# Mutating a nanobody against a mycolicibacterial GTP cyclohydrolase

The starting design is a 121-residue nanobody directed at a GTP cyclohydrolase from Mycolicibacterium, or possibly one domain of it. All structures and all gains or losses in binding described here are computed, and none has been checked by experiment.

Target sequence: MHHVLTITYTQPIEVVDQTRPAHIDWVKAQIDAGKLLLAGRQETGAGGILVTSDIEPADVEAMIATDPYLLAGVAEYDRVGFNAGLRGPGL

Starting nanobody: EVQLVESGGGLVQPGGSLRLSCAASGRDIRLVQIGWFRQAPGKGRELVASISYIGDPTYYPDSVEGRFTISRDNAKRMVYLQMNSLRAEDTAVYYCAATEKLRRGQFQPYWGQGTQVTVSS

Computed backbone of the complex, before any changes:
Amino acid sequence: MHHVLTITYTQPIEVVDQTRPAHIDWVKAQIDAGKLLLAGRQETGAGGILVTSDIEPADVEAMIATDPYLLAGVAEYDRVGFNAGLRGPGL
Amino acid sequence: EVQLVESGGGLVQPGGSLRLSCAASGRDIRLVQIGWFRQAPGKGRELVASISYIGDPTYYPDSVEGRFTISRDNAKRMVYLQMNSLRAEDTAVYYCAATEKLRRGQFQPYWGQGTQVTVSS
């Protein structure tokens, strides 16, 4: 199952930015481990979007739990899981 | 109702070592991530180490990698930060922080009061 993860900031951007370098390194590590396919900022500036590879819900929860943003208390996650019946090239 | 209490801060010379401790107390909860932040005067809080529930370190910034080591003892509800080869720029208040999982996708942060580390000749 793939998962769309919505990150919503719960603190002003100036506070979030203090932890942003660690979060970016964390995202890169999840991509390198094959857990994330895409990551980006919401166009509104209110947070981020992560799209996972085919991983189990428990593995998504374990991954989320290691995000530096949660440790810093600057963001919240929402998750929508889906079964990818169709794929674009390279996905 | 969950409390984090740091200890082990103090004054140390450049090149020296300190071991910080973070004791978790309060209701019996499972903390899924624990870490150390530091804040120097006039700066924001910087994450310097984090560790997962199962004891795998999950993050060090380049500024401390190879010098700082995070570890945890779940039986004692303790997390440690071993700081070696300390430099003047490591001078800061060090805060223990932790994350509790409440339910799917929902997490609660906790912060300690901080312990001062001063690296000075």

Residues are numbered sequentially along each chain, without an antibody numbering scheme. Every mutation is in the nanobody.

The nanobody sits mainly on the helical stretch from target E61 to A72. In CDR1, V32 rests on target A65, while Q33 lies against target T66 and L71 and hydrogen-bonds to the backbone of A65 and D67. In CDR3, A97 meets target L71, F107 covers I64, A65 and L70, and P109 touches G73. From the same loop, T99 bonds to the backbone of target L70, and K101 and G105 engage target E61.

Framework residues F37 and W111 lie against target A72, with F37 also reaching L71. Nanobody R45, L47 and Y59 meet a second target helix carrying Q18, A22 and D25. Each variant is built on the running best and compared with it.

## Q33Y and F107I

With Q33Y in CDR1 and F107I in CDR3, the variant is predicted to bind far worse than the start. It has no reliable placement on the target. Tyrosine replaces the amide that bonds to the backbone of target A65 and D67, and isoleucine removes the ring over I64, A65 and L70. Either could be responsible.

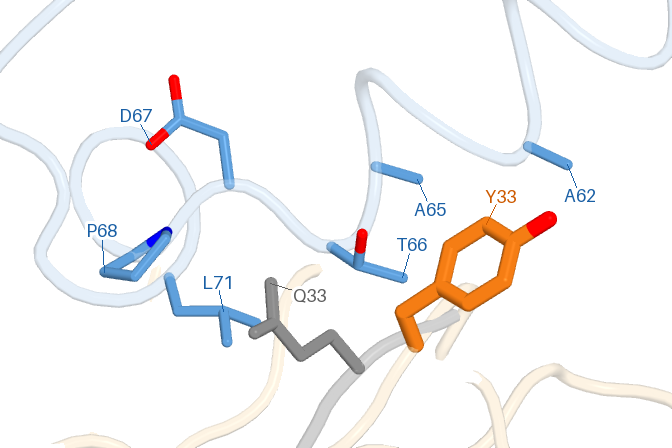
Q33Y near target A65, T66, D67 and L71, with the old side chain in gray, the new one in orange and target residues in blue. These views use one predicted model apiece and draw its polar contacts as dashes; the text counts only contacts that most of the models share.

## A98L and G105P

The CDR3 pair A98L and G105P is also predicted to bind far worse. A98 only grazes target L71, whereas G105 makes a backbone hydrogen bond to target E61. Proline lacks a backbone NH and restricts the loop, which might matter, but the model cannot place this variant with any certainty.

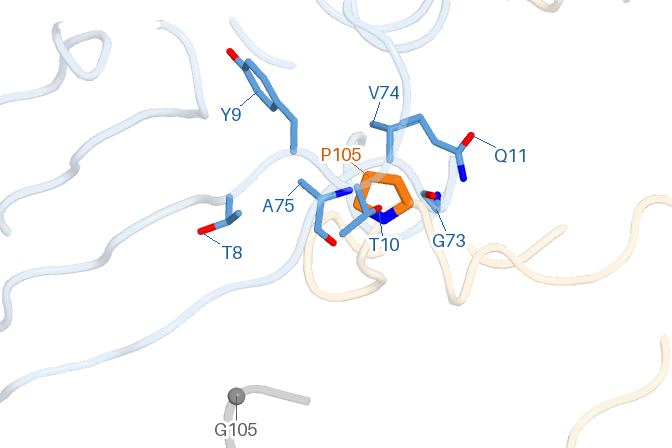
G105P laid onto the earlier pose, with target T8 to Q11 and G73 to A75.

## T99L and Q106R

Combining T99L and Q106R in CDR3 gives a variant that is predicted to bind better, and both are carried forward. Leucine trades the threonine's hydrogen bond to the backbone of target L70 for nonpolar contact with L70 and L71. Q106 has no lasting partner, but arginine reaches a target strand, bonding to the Y77 backbone and forming a salt bridge with D78.

Each new side chain suits its surroundings, with leucine among leucines and a positive charge beside an acid. Their shares of the gain cannot be separated.

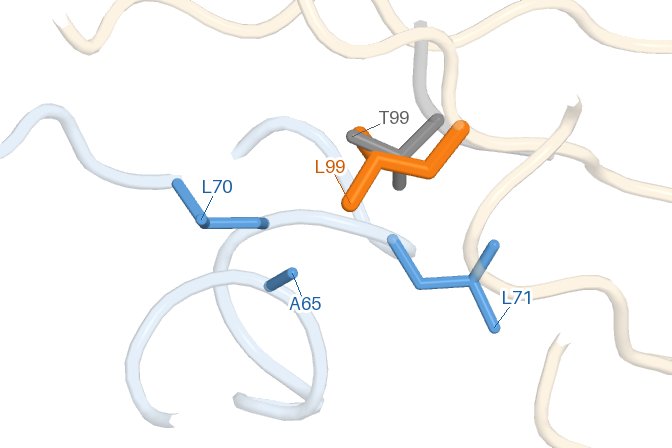
T99L beside target A65, L70 and L71.

## Q33K and Y59L

Q33K, together with Y59L in CDR2, is predicted to bind much worse, and no dependable complex emerges. Lysine would put a charge where the neutral glutamine lies against target T66 and L71. Leucine gives up the ring resting on target A22.

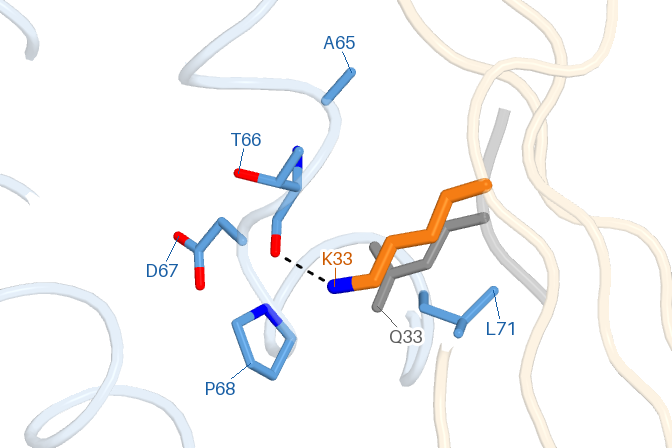
Q33K near target A65 to P68 and L71.

## Y59E and A98S

A variant carrying Y59E and A98S is predicted to bind far worse, with its position left unresolved. Glutamate replaces the ring on target A22 and could be repelled by nearby D25. Serine adds polarity where A98 brushes target L71.

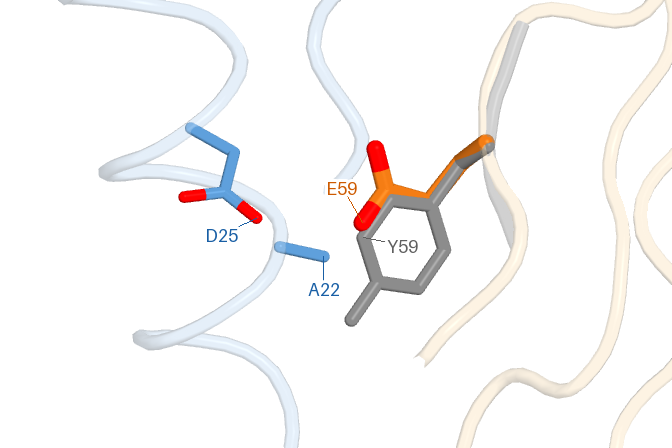
Y59E laid onto the earlier pose, near target A22 and D25.

## I34Y, G35E, L99V and R106N

I34Y and G35E in CDR1, with L99V and R106N in CDR3, are predicted to bind far worse as a set. The nanobody adopts a different pose. Positions 34 and 35 lose their light touch on target L71, and V99 leaves target L70 and L71 to graze E76. N106 keeps neither of the arginine's links to target Y77 and D78. Since the whole nanobody moves, these losses need not be local effects.

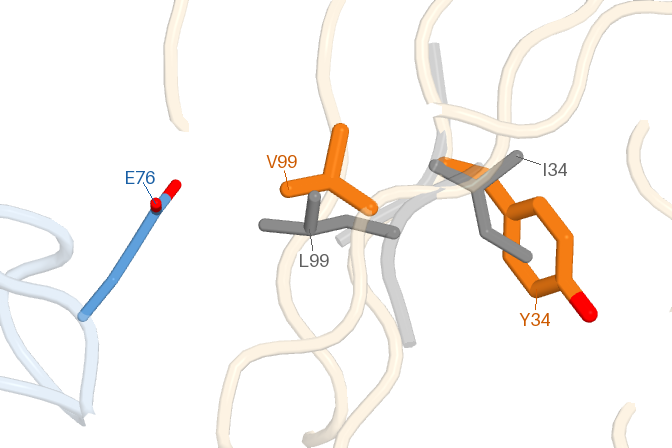
L99V and I34Y with target E76, the old binder laid onto the new pose.

## V32A, A97L, L99K and G105M

The variant with V32A, A97L, L99K and G105M is predicted to bind much worse. No trustworthy pose is available, so explanations are tentative. Alanine offers less surface to target A65, leucine at 97 may crowd target L71, and lysine brings charge to target L70 and L71. Methionine replaces a glycine that by now only skims target E61.

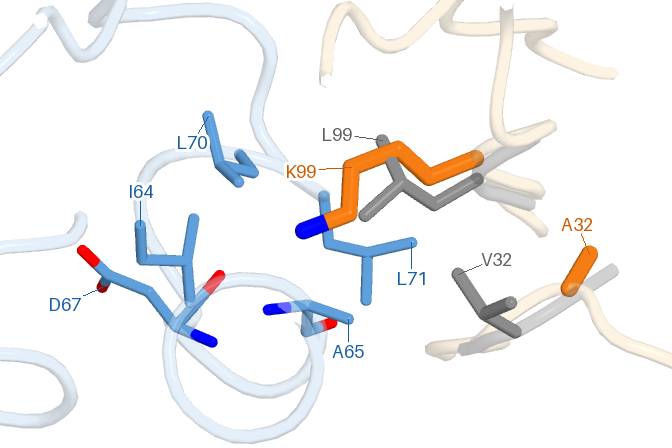
L99K and V32A laid onto the earlier pose, near target I64, A65, D67, L70 and L71.

## I34Y and L99I

Pairing I34Y with L99I yields a design predicted to bind far worse. Locally, little changes: Y34 still brushes target L71, and I99 still meets target L70 and L71. Elsewhere, however, Q33 loses its bond to the target A65 backbone, A97 loses target L71, and P109 loses target G73.

The larger ring or the β-branched isoleucine may displace neighbouring residues. A mutation can keep its own contacts while those around it come apart.

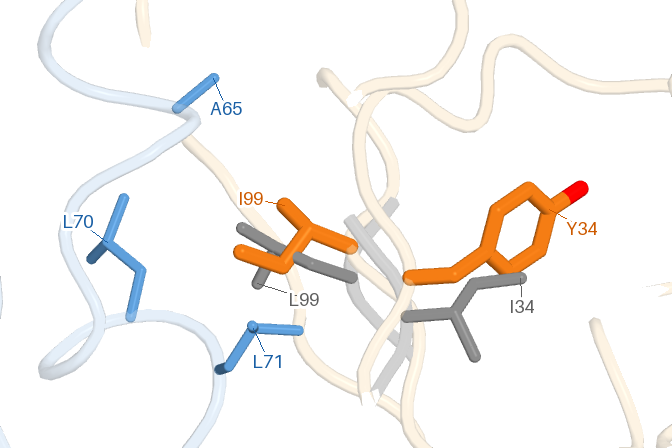
L99I and I34Y near target A65, L70 and L71.

## R106D and F107G

Mutating adjacent CDR3 residues, R106D and F107G, gives a variant predicted to bind far worse. The pose changes and neither new residue holds on to the target. Aspartate reverses the charge that paired with target D78, and glycine leaves no side chain to cover target I64, A65 and L70.

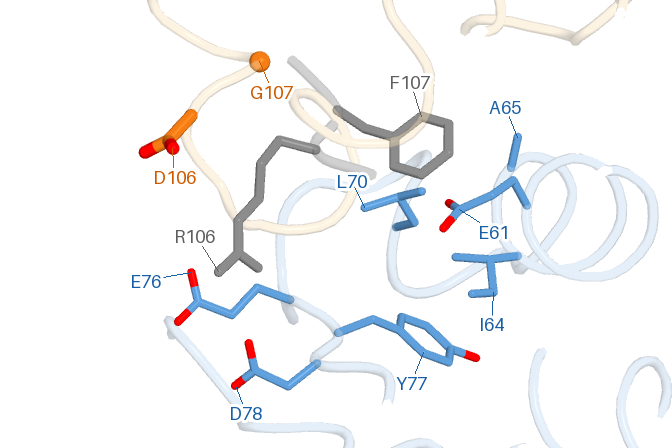
F107G and R106D with target E61, I64, A65, L70 and E76 to D78.

## G35M and F107L

With G35M and F107L, the nanobody is predicted to bind much worse and cannot be placed reliably. Methionine needs room where glycine sits close to target L71. Leucine remains hydrophobic but lacks the flat face that phenylalanine presents to target I64, A65 and L70.

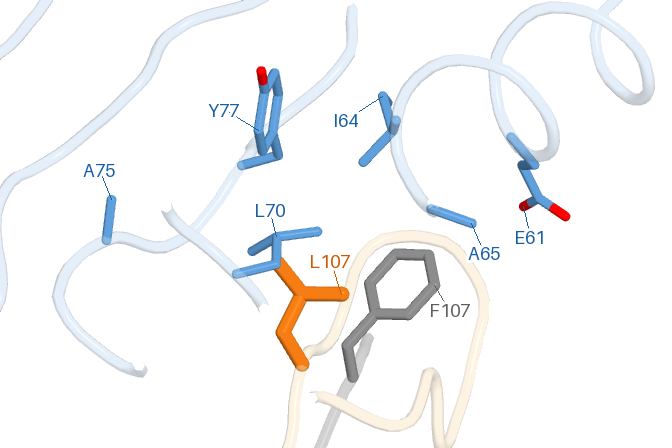
F107L laid onto the earlier pose, near target E61, I64, A65, L70, A75 and Y77.

## Q33D, Y59F, A97G and F107I

Together, Q33D, Y59F, A97G and F107I produce a variant predicted to bind far worse, again without a credible pose. Aspartate is shorter than glutamine and cannot donate hydrogen bonds to the target's backbone carbonyls. Glycine removes the methyl against target L71, and isoleucine removes the ring at 107. Y59F deletes only a hydroxyl, but its effect is hidden among the others.

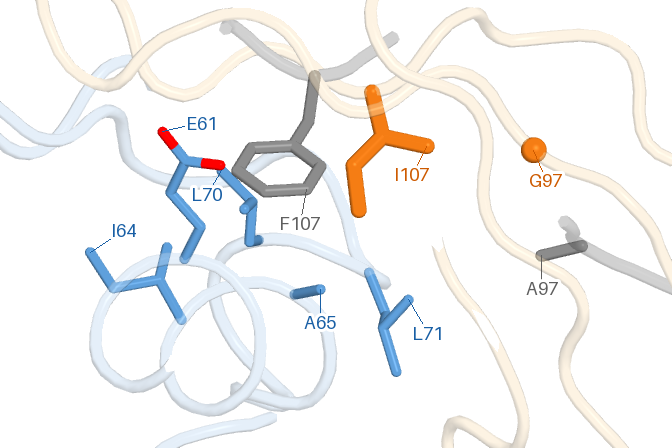
F107I and A97G near target E61, I64, A65, L70 and L71.

## Y59S and A97P

The Y59S and A97P variant is predicted to bind far worse, and its placement is uncertain. Serine is probably too short to replace the ring on target A22. Proline may distort the base of CDR3, where A97 meets target L71.

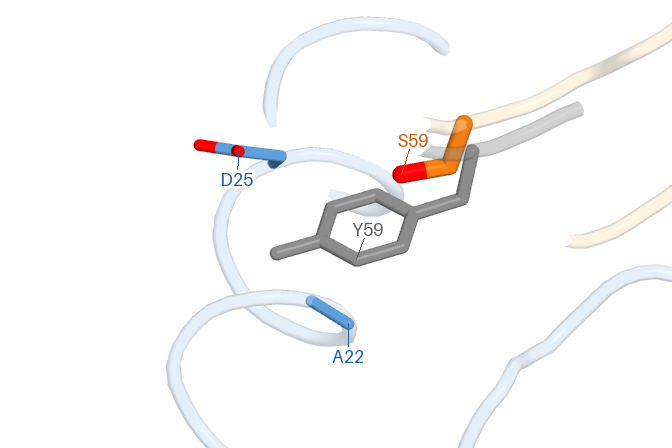
Y59S laid onto the earlier pose, near target A22 and D25.

## V32K, I34G, L99V and F107L

V32K, I34G, L99V and F107L make a variant that is predicted to bind worse, though the drop is less severe than in the preceding variants. The pose shifts. K32 loses target A65, while G34 still skims L71. V99 keeps only target L71 and L107 only target L70, so smaller side chains cover less of the nonpolar patch.

Nanobody Q33 gains a bond to the target L71 backbone, F37 moves from target A72 to P68, and R45 exchanges its backbone bond to target Q18 for another hydrogen bond to it. Y59 loses target A22. The new contacts apparently do not repay the losses.

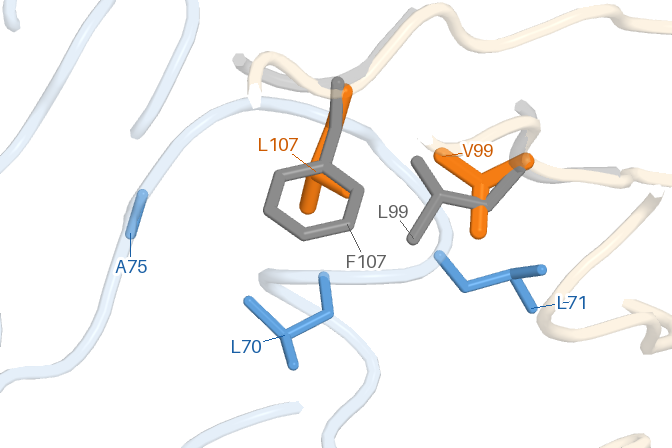
F107L and L99V near target L70, L71 and A75, the old binder laid onto the new pose.

## K101R and P109T

With K101R and P109T in CDR3, the design is predicted to bind better and becomes the running best. Position 101 trades a salt bridge with target E61 for a hydrogen bond to that residue's backbone. P109 simply rests on target G73, whereas threonine hydrogen-bonds to the backbone of L70, L71 and G73.

The end of a helix often exposes carbonyl groups, which could explain why a small polar residue suits this spot. Neither mutation is tested alone.

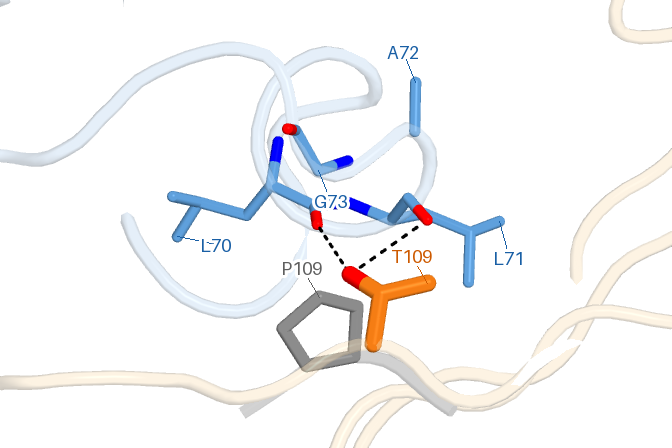
P109T beside target L70 to G73.

## D28N and P57V

D28N in CDR1 and P57V in CDR2 give a variant predicted to bind about as well as the running best, so it is not adopted. Position 28 has no persistent partner before or after. Valine reaches target T66, which proline does not, and Q33 regains a bond to the target D67 backbone that has lapsed in the running best. Added contacts do not guarantee a gain.

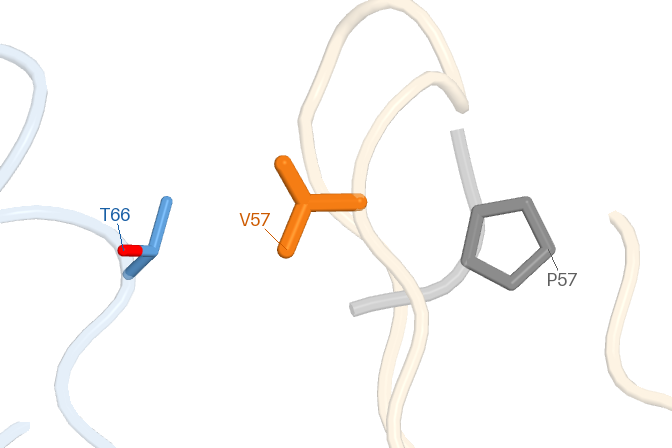
P57V beside target T66.

## G35L, Y59W, A98V and L99D

The combination of G35L, Y59W, A98V and L99D is predicted to bind far worse, and the model settles on no convincing pose. Positions 35 and 98 both grow near target L71, and a bulkier ring replaces the tyrosine against target A22 and D25. Aspartate at 99 would face target L70 and L71, a poor setting for a charge.

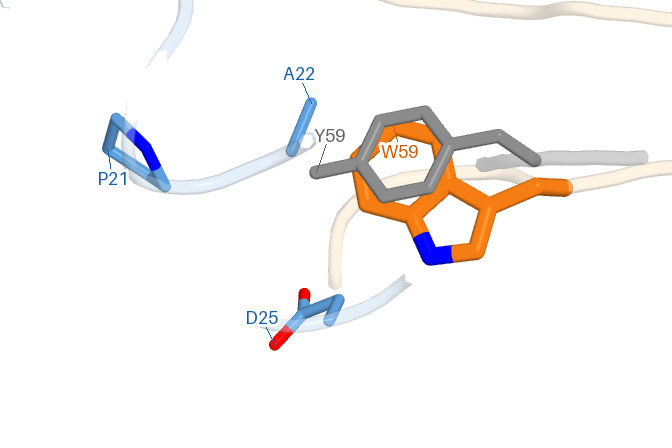
Y59W laid onto the earlier pose, near target P21, A22 and D25.

## P57V, L102I, G105L and F107Y

A variant with P57V, L102I, G105L and F107Y is predicted to bind better, and all four are kept. V57 again touches target T66, while position 102 remains without a regular partner. G105 only brushes target Y77, but leucine lies against target D78 and R79 and makes a backbone hydrogen bond to E61. Tyrosine preserves the ring's contacts with target I64, A65 and L70.

Elsewhere, Q33 regains its bond to the target D67 backbone, L47 loses target A22, and T109 loses its bond to target G73. Since P57V brings no clear gain alongside D28N, the added reach of L105 is a plausible contributor, although no variant isolates it.

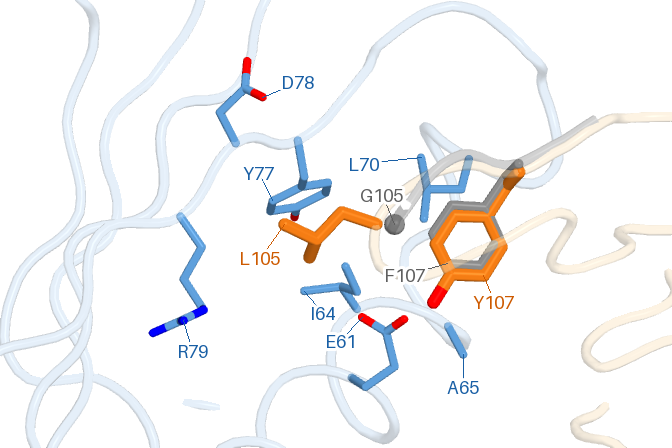
F107Y and G105L with target E61, I64, A65, L70 and Y77 to R79.

## I34V, S50D, A97N and Y107R

With I34V, S50D in CDR2, A97N and Y107R, the nanobody is predicted to bind much worse and has no well-defined pose. I34 and S50 graze target L71, and A97 rests against it, so the variant surrounds that leucine with more polar chemistry. Arginine also replaces the ring over target I64, A65 and L70 with a flexible, charged chain.

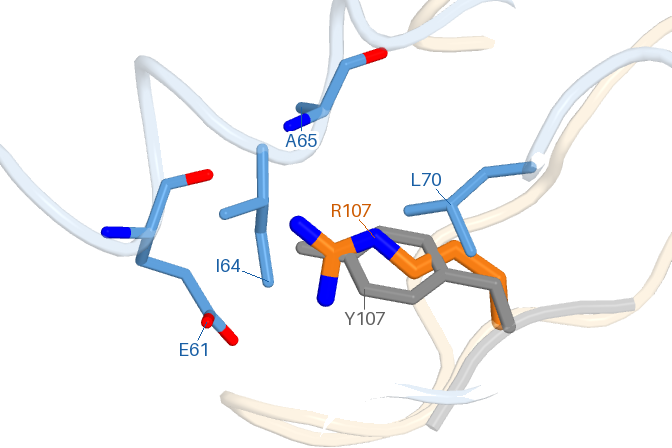
Y107R laid onto the earlier pose, near target E61, I64, A65 and L70.

## The final design

The overall best carries P57V, T99L, K101R, L102I, G105L, Q106R, F107Y and P109T. It is predicted to bind far better than the start, and its interface is modelled with confidence. In this complex, R101 forms a salt bridge with target E61, and Y59 hydrogen-bonds to target D25.

Final nanobody: EVQLVESGGGLVQPGGSLRLSCAASGRDIRLVQIGWFRQAPGKGRELVASISYIGDVTYYPDSVEGRFTISRDNAKRMVYLQMNSLRAEDTAVYYCAALERIRRLRYQTYWGQGTQVTVSS

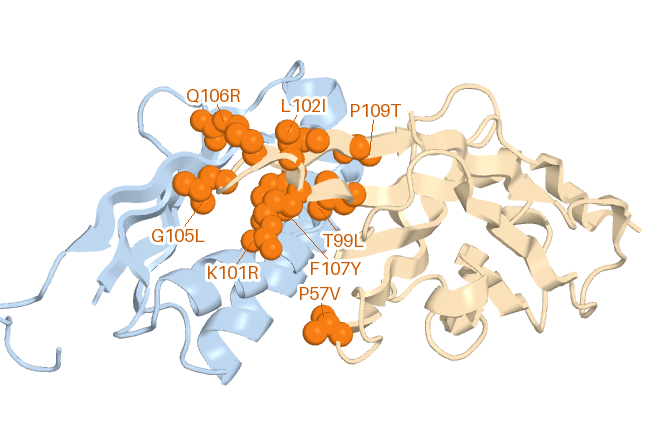
The final complex, with the target in pale blue, the nanobody in pale orange and side chains that differ from the start as orange spheres.

## What this target wants from a binder

The predictions favor close nonpolar cover of target I64, A65, L70 and L71. The nanobody supplies it with leucine at 99, phenylalanine or tyrosine at 107, V32 and a small A97, while framework F37 and W111 cover target A72.

Around that patch, they favor neutral hydrogen-bonding side chains, Q33 and T109, directed at the target's backbone. At the edge, arginines at 101 and 106 complement target E61 and D78, and leucine at 105 reaches target D78 and R79. Y59 holds the second helix at target A22 and D25.

The predictions argue against charge near target L70 and L71, a nonaromatic residue at nanobody position 107, added bulk at 34, 35 or 98, and replacing Q33, Y59 or A97. Because every variant combines mutations, these preferences are inferred from patterns, and none is established for a single residue.